Side-chain changes in a nanobody designed against BCL10

B-cell lymphoma/leukemia 10 (BCL10) is an adaptor protein that links antigen receptors to NF-κB activation. The site considered here is mostly helical, with a nonpolar patch bordered by charged side chains and a short loop.

Target sequence: MEPTALSLTEEDLTEVKKDALENLRVYLCEKIIAERHFDHLRAKKILSREDTEEISCRTSSRKRAGKLLDYLQENPKGLDTLVESIRREKTQNFLIQKITDEVLKLRNIKLEHLKGKAS

Starting nanobody sequence: EVQLVESGGGLVQPGGSLTLSCAASGSSFSSYNMAWYRQAPGKKRELVAEIFSELLIIYMDSVKGRFTISRDNAKNSVYLQMNSLRAEDTAVYYCAASGYHRDDKRPDHWGQGTLVTVSS

Backbone model:
Amino acid sequence: MEPTALSLTEEDLTEVKKDALENLRVYLCEKIIAERHFDHLRAKKILSREDTEEISCRTSSRKRAGKLLDYLQENPKGLDTLVESIRREKTQNFLIQKITDEVLKLRNIKLEHLKGKAS
Amino acid sequence: EVQLVESGGGLVQPGGSLTLSCAASGSSFSSYNMAWYRQAPGKKRELVAEIFSELLIIYMDSVKGRFTISRDNAKNSVYLQMNSLRAEDTAVYYCAASGYHRDDKRPDHWGQGTLVTVSS
Repeated sequence: MEPTALSLTEEDLTEVKKDALENLRVYLCEKIIAERHFDHLRAKKILSREDTEEISCRTSSRKRAGKLLDYLQENPKGLDTLVESIRREKTQNFLIQKITDEVLKLRNIKLEHLKGKAS
Repeated sequence: EVQLVESGGGLVQPGGSLTLSCAASGSSFSSYNMAWYRQAPGKKRELVAEIFSELLIIYMDSVKGRFTISRDNAKNSVYLQMNSLRAEDTAVYYCAASGYHRDDKRPDHWGQGTLVTVSS
């Protein structure tokens, strides 16, 4: 009856990453300096020039980071590309650990629901 | 202190596949970000892939869709599955480990490298 493989679909993984960004929103808004990531995010076609202008119009760093996260949550590759951008910088690698921990936590919660369903 | 040993390199025809393996010995494998780098003759060593978790992986653009990095913490191992190989993939491939607190981009530990040659 049940398939023998317990794995998440690509849609499930995209949702996990979207949810991770939302769960970490307060933390990331305090730590991310949105402008530092514009060049990489534009080069990877995650943001347009118009998007960066819209982000830059926000009056505080926290609001600019929040607007950035809004754009990233709507792109299936948004989180991955942000992680690439953070990796390229030397000063905020600790953010990658925080993001990684949250993504794994949410993935494990989804897998446990599938495991309970299958048993 | 971690020691890294690569294996799986060799000669392969274009379009072929290889799996590289990296065995780690020493303490705390699970607390490192693992990566593969490569260096072609006369070129700078470049990041090929880095795995922070199975869900957060970086690939260089030219290998996306062709290479897959994975890790097995129970076996203290990291792998690079290389498919659809091209002549431009010819290089010495290095396994590397980085701690979370490094301020620069250079890994803390390197393996000795394994040669991959893609030619007809």

Residues are numbered sequentially along each chain, not by an antibody scheme. The nanobody's CDR2 covers target Val83, Ile96, Thr100 and Val103, its framework meets target Lys44, Glu84 and Arg87, and its CDR3 reaches target Gln97. All structures and binding effects here, however plausible, are computed and not measured. Each variant is built on and compared with the incumbent, the best design so far.

Ser53Gln changes a CDR2 serine that rests against target Leu104. Predicted affinity is lower, and the starting design remains the incumbent. The variant cannot be placed reliably on the target, so crowding by the longer side chain is only a possible explanation.

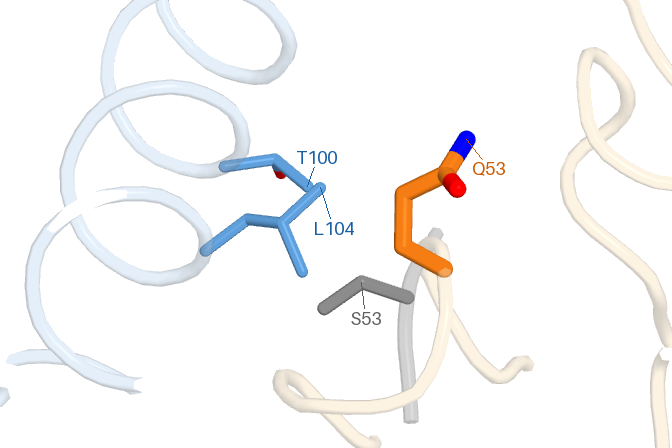
Ser53Gln is shown with the old side chain in gray, the new one in orange, and target Thr100 and Leu104 in blue. These views use one predicted model apiece and draw its polar contacts as dashes; the text goes by what most predictions agree on, which may be fewer bonds.

Asp103Pro replaces a CDR3 aspartate that grazes target Lys90. The change is predicted to destabilize the complex greatly and is dropped. No dependable binding geometry emerges. Proline restricts the backbone and removes its amide hydrogen, which may prevent this stretch from fitting against the target loop.

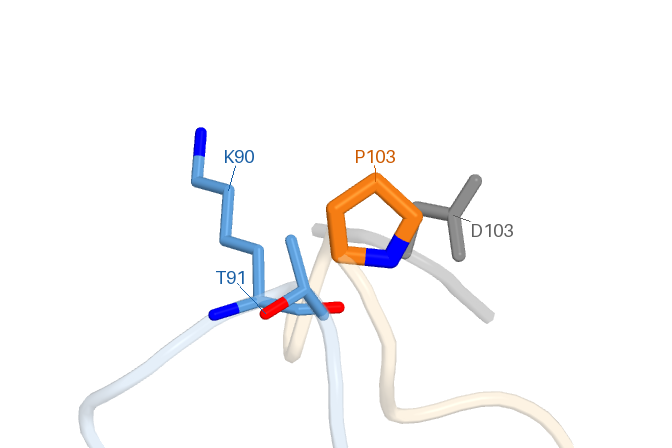
Asp103Pro is overlaid on the incumbent's pose beside target Lys90 and Thr91.

Phe52Asp exchanges a CDR2 ring lying on target Val83 and Ile96 for a short acid. This variant is predicted to bind far more weakly, so phenylalanine stays. Its position on the target is uncertain, but the likely cost is twofold: nonpolar contact is lost, and a charge faces side chains that cannot compensate for its lost hydration.

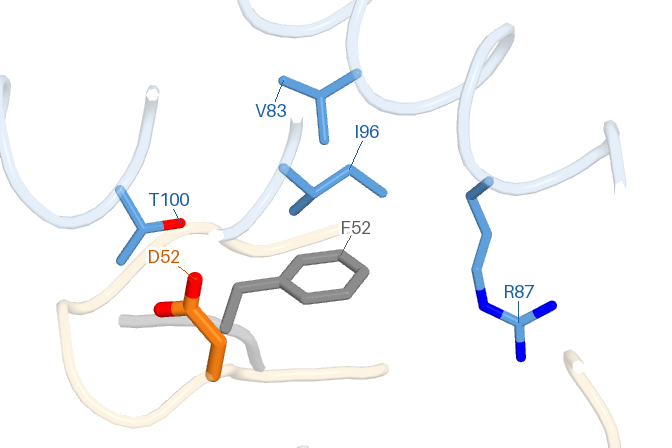
Phe52Asp is superimposed on the incumbent's pose with target Val83, Arg87, Ile96 and Thr100.

Asp104Glu lengthens a CDR3 acid that has no consistent partner on the target. Predicted affinity is essentially unchanged, and the incumbent stands. The glutamate only brushes target Asn93, which suggests that either acid remains mostly in solvent.

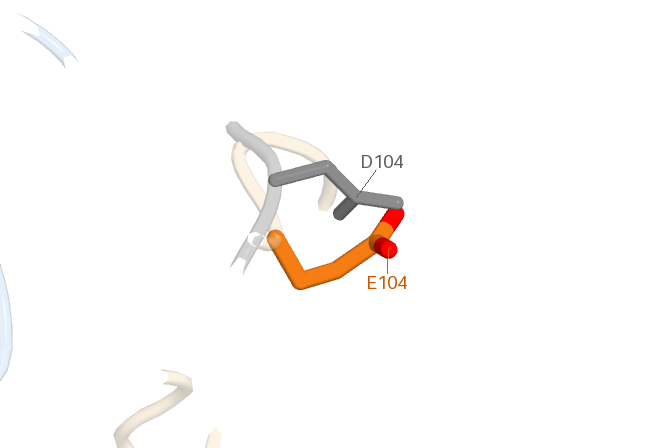
Asp104Glu is shown with the incumbent laid onto the variant's pose and no target residue near enough to draw.

Tyr100Pro alters the CDR3 residue that leans on target Gln97. The change is predicted to stabilize the complex, and this variant becomes the incumbent. Proline touches the same glutamine, so the contacts do not explain the gain. Its ring may hold CDR3 closer to the bound shape, reducing the cost of ordering the loop.

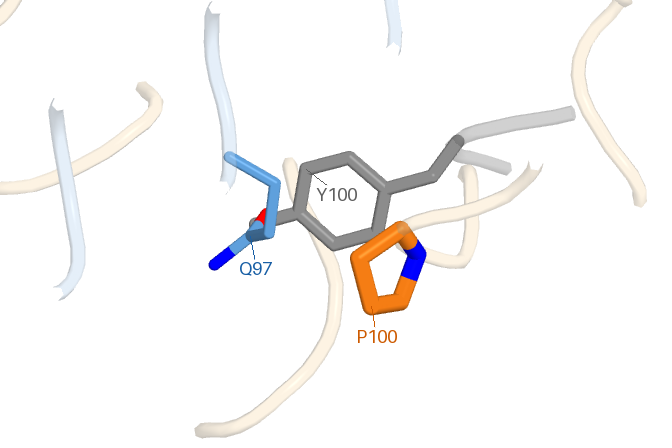
Tyr100Pro appears next to target Gln97.

Lys105Gln neutralizes a CDR3 lysine that sits near the likewise positive target Arg87. The variant is predicted to bind about as tightly as the incumbent and is not retained. Glutamine lies against target Lys90 and hydrogen-bonds to its backbone. An exposed hydrogen bond competes with water, which may be why it adds little.

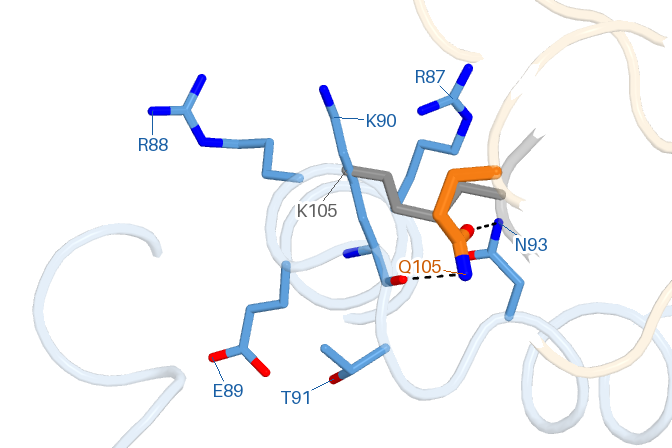
Lys105Gln is drawn with target Arg87 through Thr91 and Asn93.

Asp103Phe replaces an aspartate that, in the current incumbent, contacts target Thr91 and Phe94 and hydrogen-bonds to the backbone of target Gln92. Predicted affinity is much lower, and aspartate is kept. The bound arrangement is unresolved. Together with the proline variant at this position, the result suggests that the target loop suits a small polar neighbor with an ordinary backbone.

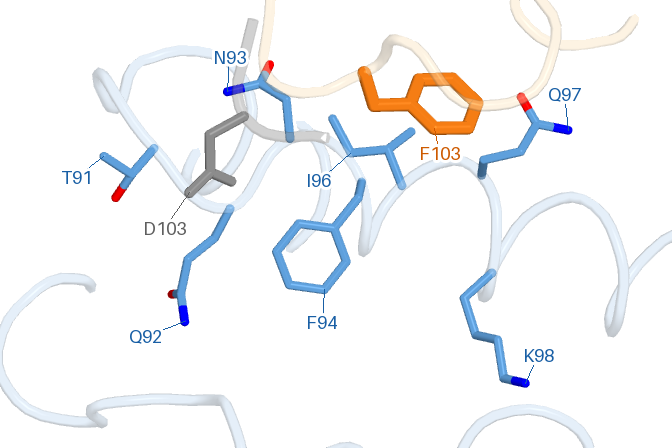
Asp103Phe is laid onto the incumbent's pose among target residues including Thr91, Gln92, Asn93 and Phe94.

Leu55Gly removes a CDR2 side chain nestled against target Leu13, Val103 and Arg107, at a position that also makes a backbone hydrogen bond with target Lys17. The change is predicted to destabilize the complex severely, so leucine remains. No reliable model of the complex results. Glycine probably leaves a nonpolar hollow unfilled and loosens CDR2.

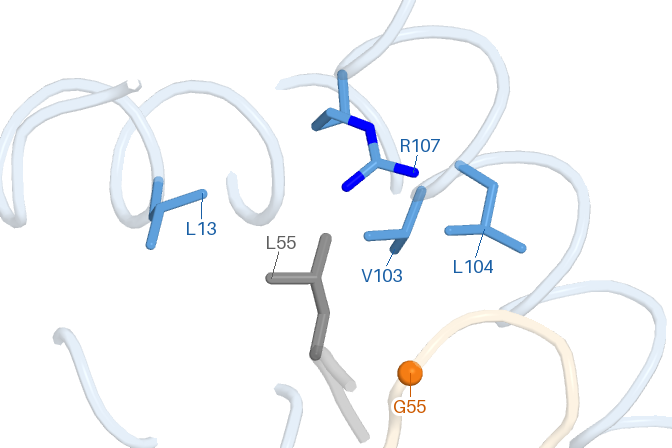
Leu55Gly is overlaid on the incumbent's pose with target Leu13, Val103, Leu104 and Arg107.

Leu56Met changes the next CDR2 residue, which sits against target Ile99 and Thr100. The variant is predicted to bind more tightly and takes over as the incumbent. Methionine keeps the contact with target Thr100 and trades Ile99 for Val83. Its flexible, unbranched chain may settle more easily between the two helices in this design.

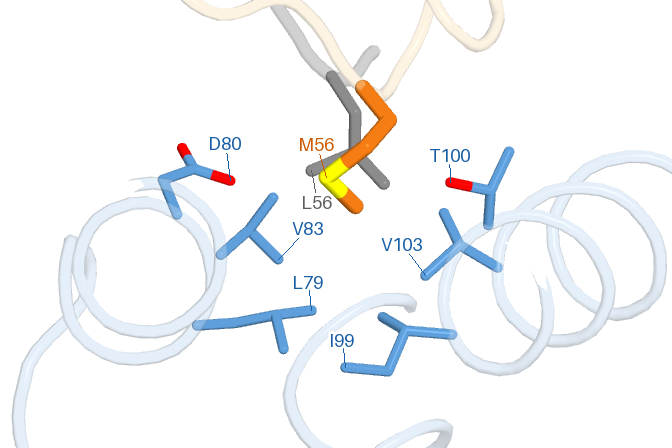
Leu56Met is shown among target Leu79, Asp80, Val83, Ile99, Thr100 and Val103.

Glu50Gln puts an amide in place of the CDR2 carboxylate that forms a salt bridge with target Arg87. Predicted affinity is far lower, and the change is discarded. Glutamine still hydrogen-bonds to the arginine, while binder Ile58 loses contact with target Val83. Because the two side chains are nearly the same shape, the negative charge is probably what matters.

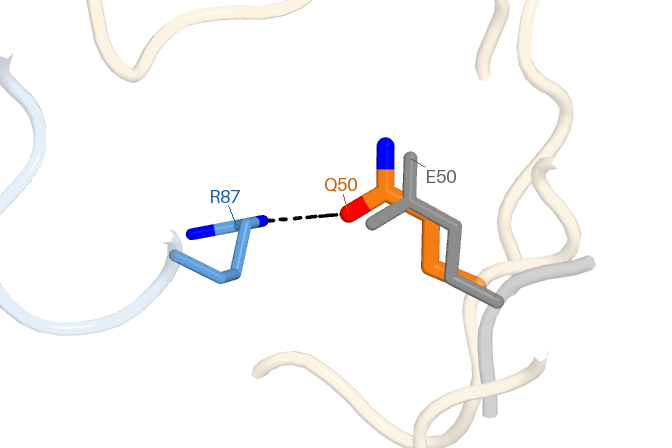
Glu50Gln is drawn beside target Arg87.

Leu55Gly is next applied to the incumbent carrying Met56, where the leucine still meets target Leu13, Val103 and Arg107 and keeps the backbone hydrogen bond with Lys17. The variant is predicted to bind much more weakly and is set aside. Again it has no well-defined placement, and the neighboring methionine apparently cannot make up for the missing side chain.

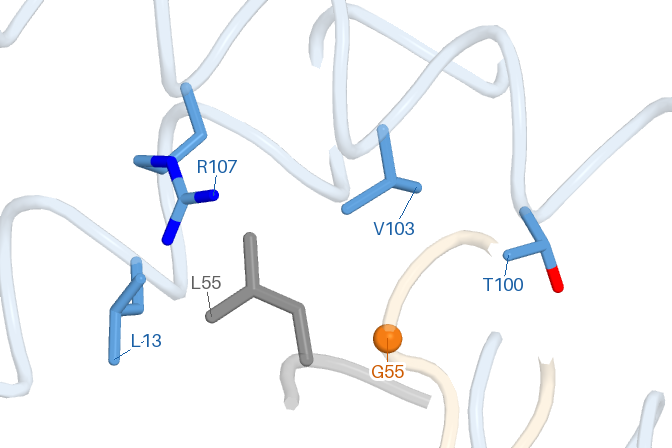
Leu55Gly is superimposed on the incumbent's pose with target Leu13, Thr100, Val103 and Arg107.

Lys105Gly removes a CDR3 side chain that now hydrogen-bonds to the backbone of target Arg88. Predicted affinity is higher, making this the new incumbent. Glycine only skims target Arg87 and Asn93, but binder Asp103 gains backbone-to-backbone hydrogen bonds with target Gln92 and Asn93 and a contact with Phe94. Binder Leu55 loses its hydrogen bond with target Lys17. Since glutamine also removes the charge without benefit, glycine's small size or backbone freedom probably lets CDR3 lie closer along the target loop.

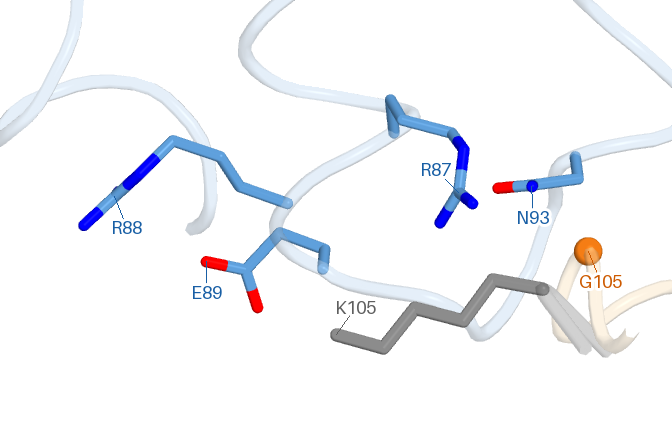
Lys105Gly appears with target Arg87, Arg88, Glu89 and Asn93.

Gly99Ser adds a small side chain at a CDR3 position with no persistent target contact. The change is predicted to stabilize the complex and is carried forward. Serine finds no lasting partner on the target either. Binder Asn33 loses a hydrogen bond to target Gln97, and binder Phe52 loses contact with target Thr100. These contacts do not account for the gain, which may come from a better-ordered CDR3.

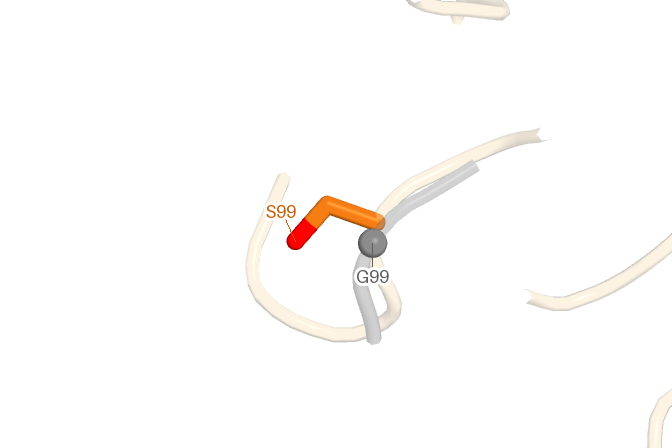
Gly99Ser is shown with no target residue close enough to draw.

Met56Phe introduces a ring where the binder's methionine touches target Val83 and Thr100. Predicted affinity is much lower, so methionine stays. Phenylalanine reaches target Lys17, Leu79, Asp80, Val83, Ile99, Thr100 and Val103. Binder Glu50 and Phe52 gain packing against target Arg87, but binder Ser53 and Ile58 part from target Leu104 and Val83, respectively. The rigid ring may act as a wedge, touching more of the target while displacing the rest of CDR2.

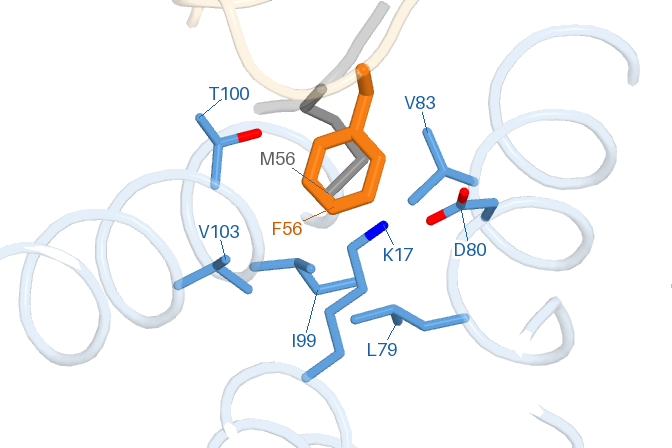
Met56Phe is surrounded by target Lys17, Leu79, Asp80, Val83, Ile99, Thr100 and Val103.

Ser53Ile replaces a serine that now hydrogen-bonds to target Thr100 and rests on both Thr100 and Leu104. The variant is predicted to bind more weakly and is not kept. Isoleucine contacts target Thr100, Val103 and Leu104 without the hydrogen bond. Binder Glu54 loses its salt bridge to target Arg107 and binder Leu55 leaves target Leu104, although binder Gly105 gains a backbone hydrogen bond to target Arg87. With glutamine also disfavored, the position appears to suit a small hydroxyl side chain better than a larger one, polar or not.

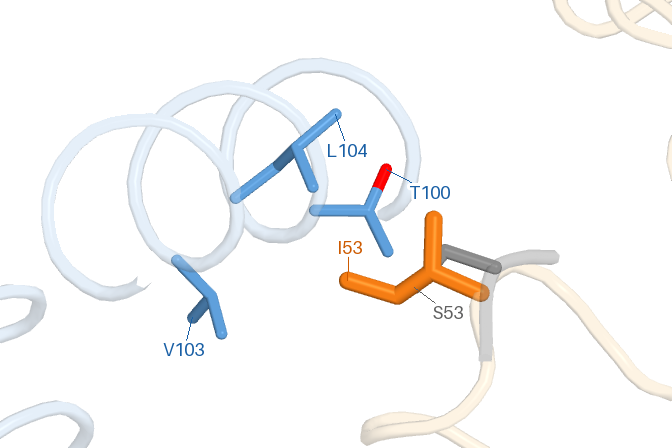
Ser53Ile is drawn against target Thr100, Val103 and Leu104.

Met56Asp places an acid at the binder position contacting target Val83 and Thr100. It is predicted to destabilize the complex strongly, and the incumbent is unchanged. The variant has no trustworthy bound structure. A carboxylate here would probably be buried among nonpolar groups and might also be repelled by target Asp80.

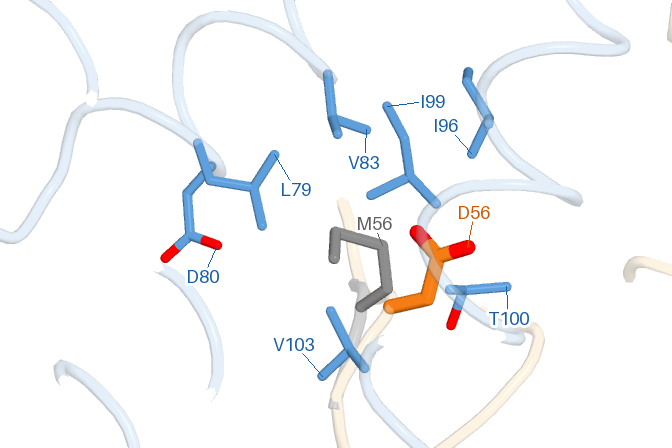
Met56Asp is laid onto the incumbent's pose among target residues including Asp80, Val83, Ile99 and Thr100.

Met56Leu returns the starting residue to the spot where methionine meets target Val83 and Thr100. Predicted affinity is about the same, and methionine is retained. Leucine contacts target Leu79, Val83, Ile99 and Thr100, while binder Ile58 loses target Val83, and these effects may cancel. Methionine's earlier advantage thus seems to depend on the surrounding sequence.

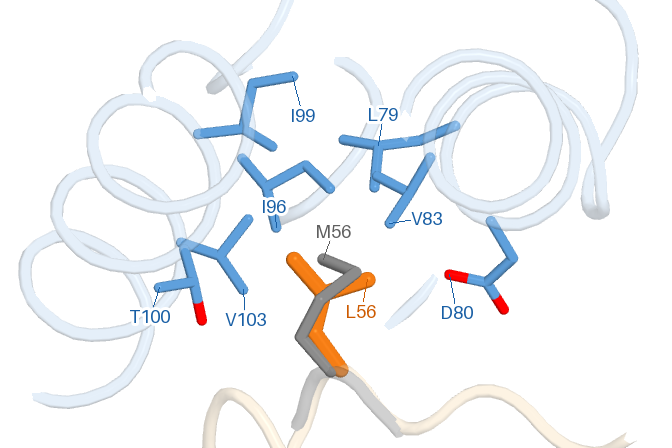
Met56Leu is shown among target residues including Leu79, Val83, Ile99 and Thr100.

The best design overall carries Leu56Met, Gly99Ser, Tyr100Pro and Lys105Gly. It is predicted to bind far more tightly than the starting nanobody, and its interface is modelled with confidence.

Final nanobody sequence: EVQLVESGGGLVQPGGSLTLSCAASGSSFSSYNMAWYRQAPGKKRELVAEIFSELMIIYMDSVKGRFTISRDNAKNSVYLQMNSLRAEDTAVYYCAASSPHRDDGRPDHWGQGTLVTVSS

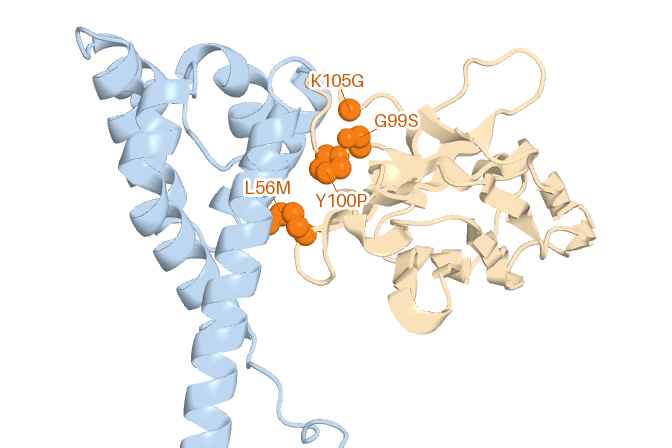
The final complex is shown with the target in pale blue, the nanobody in pale orange, and the side chains that differ from the start as orange spheres.

The predictions favor a binder whose CDR2 carries the interface. They call for an aromatic Phe52 against target Ile96, an aliphatic Leu55 against target Leu13 and Val103, and methionine or leucine at position 56 against target Val83 and Thr100. Around this core they favor a negative Glu50 paired with target Arg87 and a small Ser53 hydrogen-bonded to target Thr100. Salt bridges from binder Glu54, Asp61 and Lys64 to target Arg107, Lys44 and Glu84, respectively, are also modelled, though no variant changes those residues.

In CDR3 the predictions favor Ser99, Pro100 and Gly105, probably for loop shape, with Asp103 pairing its backbone with target Gln92 and Asn93. They disfavor acids at binder positions 52 and 56, an aromatic ring at 56, larger side chains at 53, glycine at 55, loss of charge at 50, and proline or phenylalanine at 103.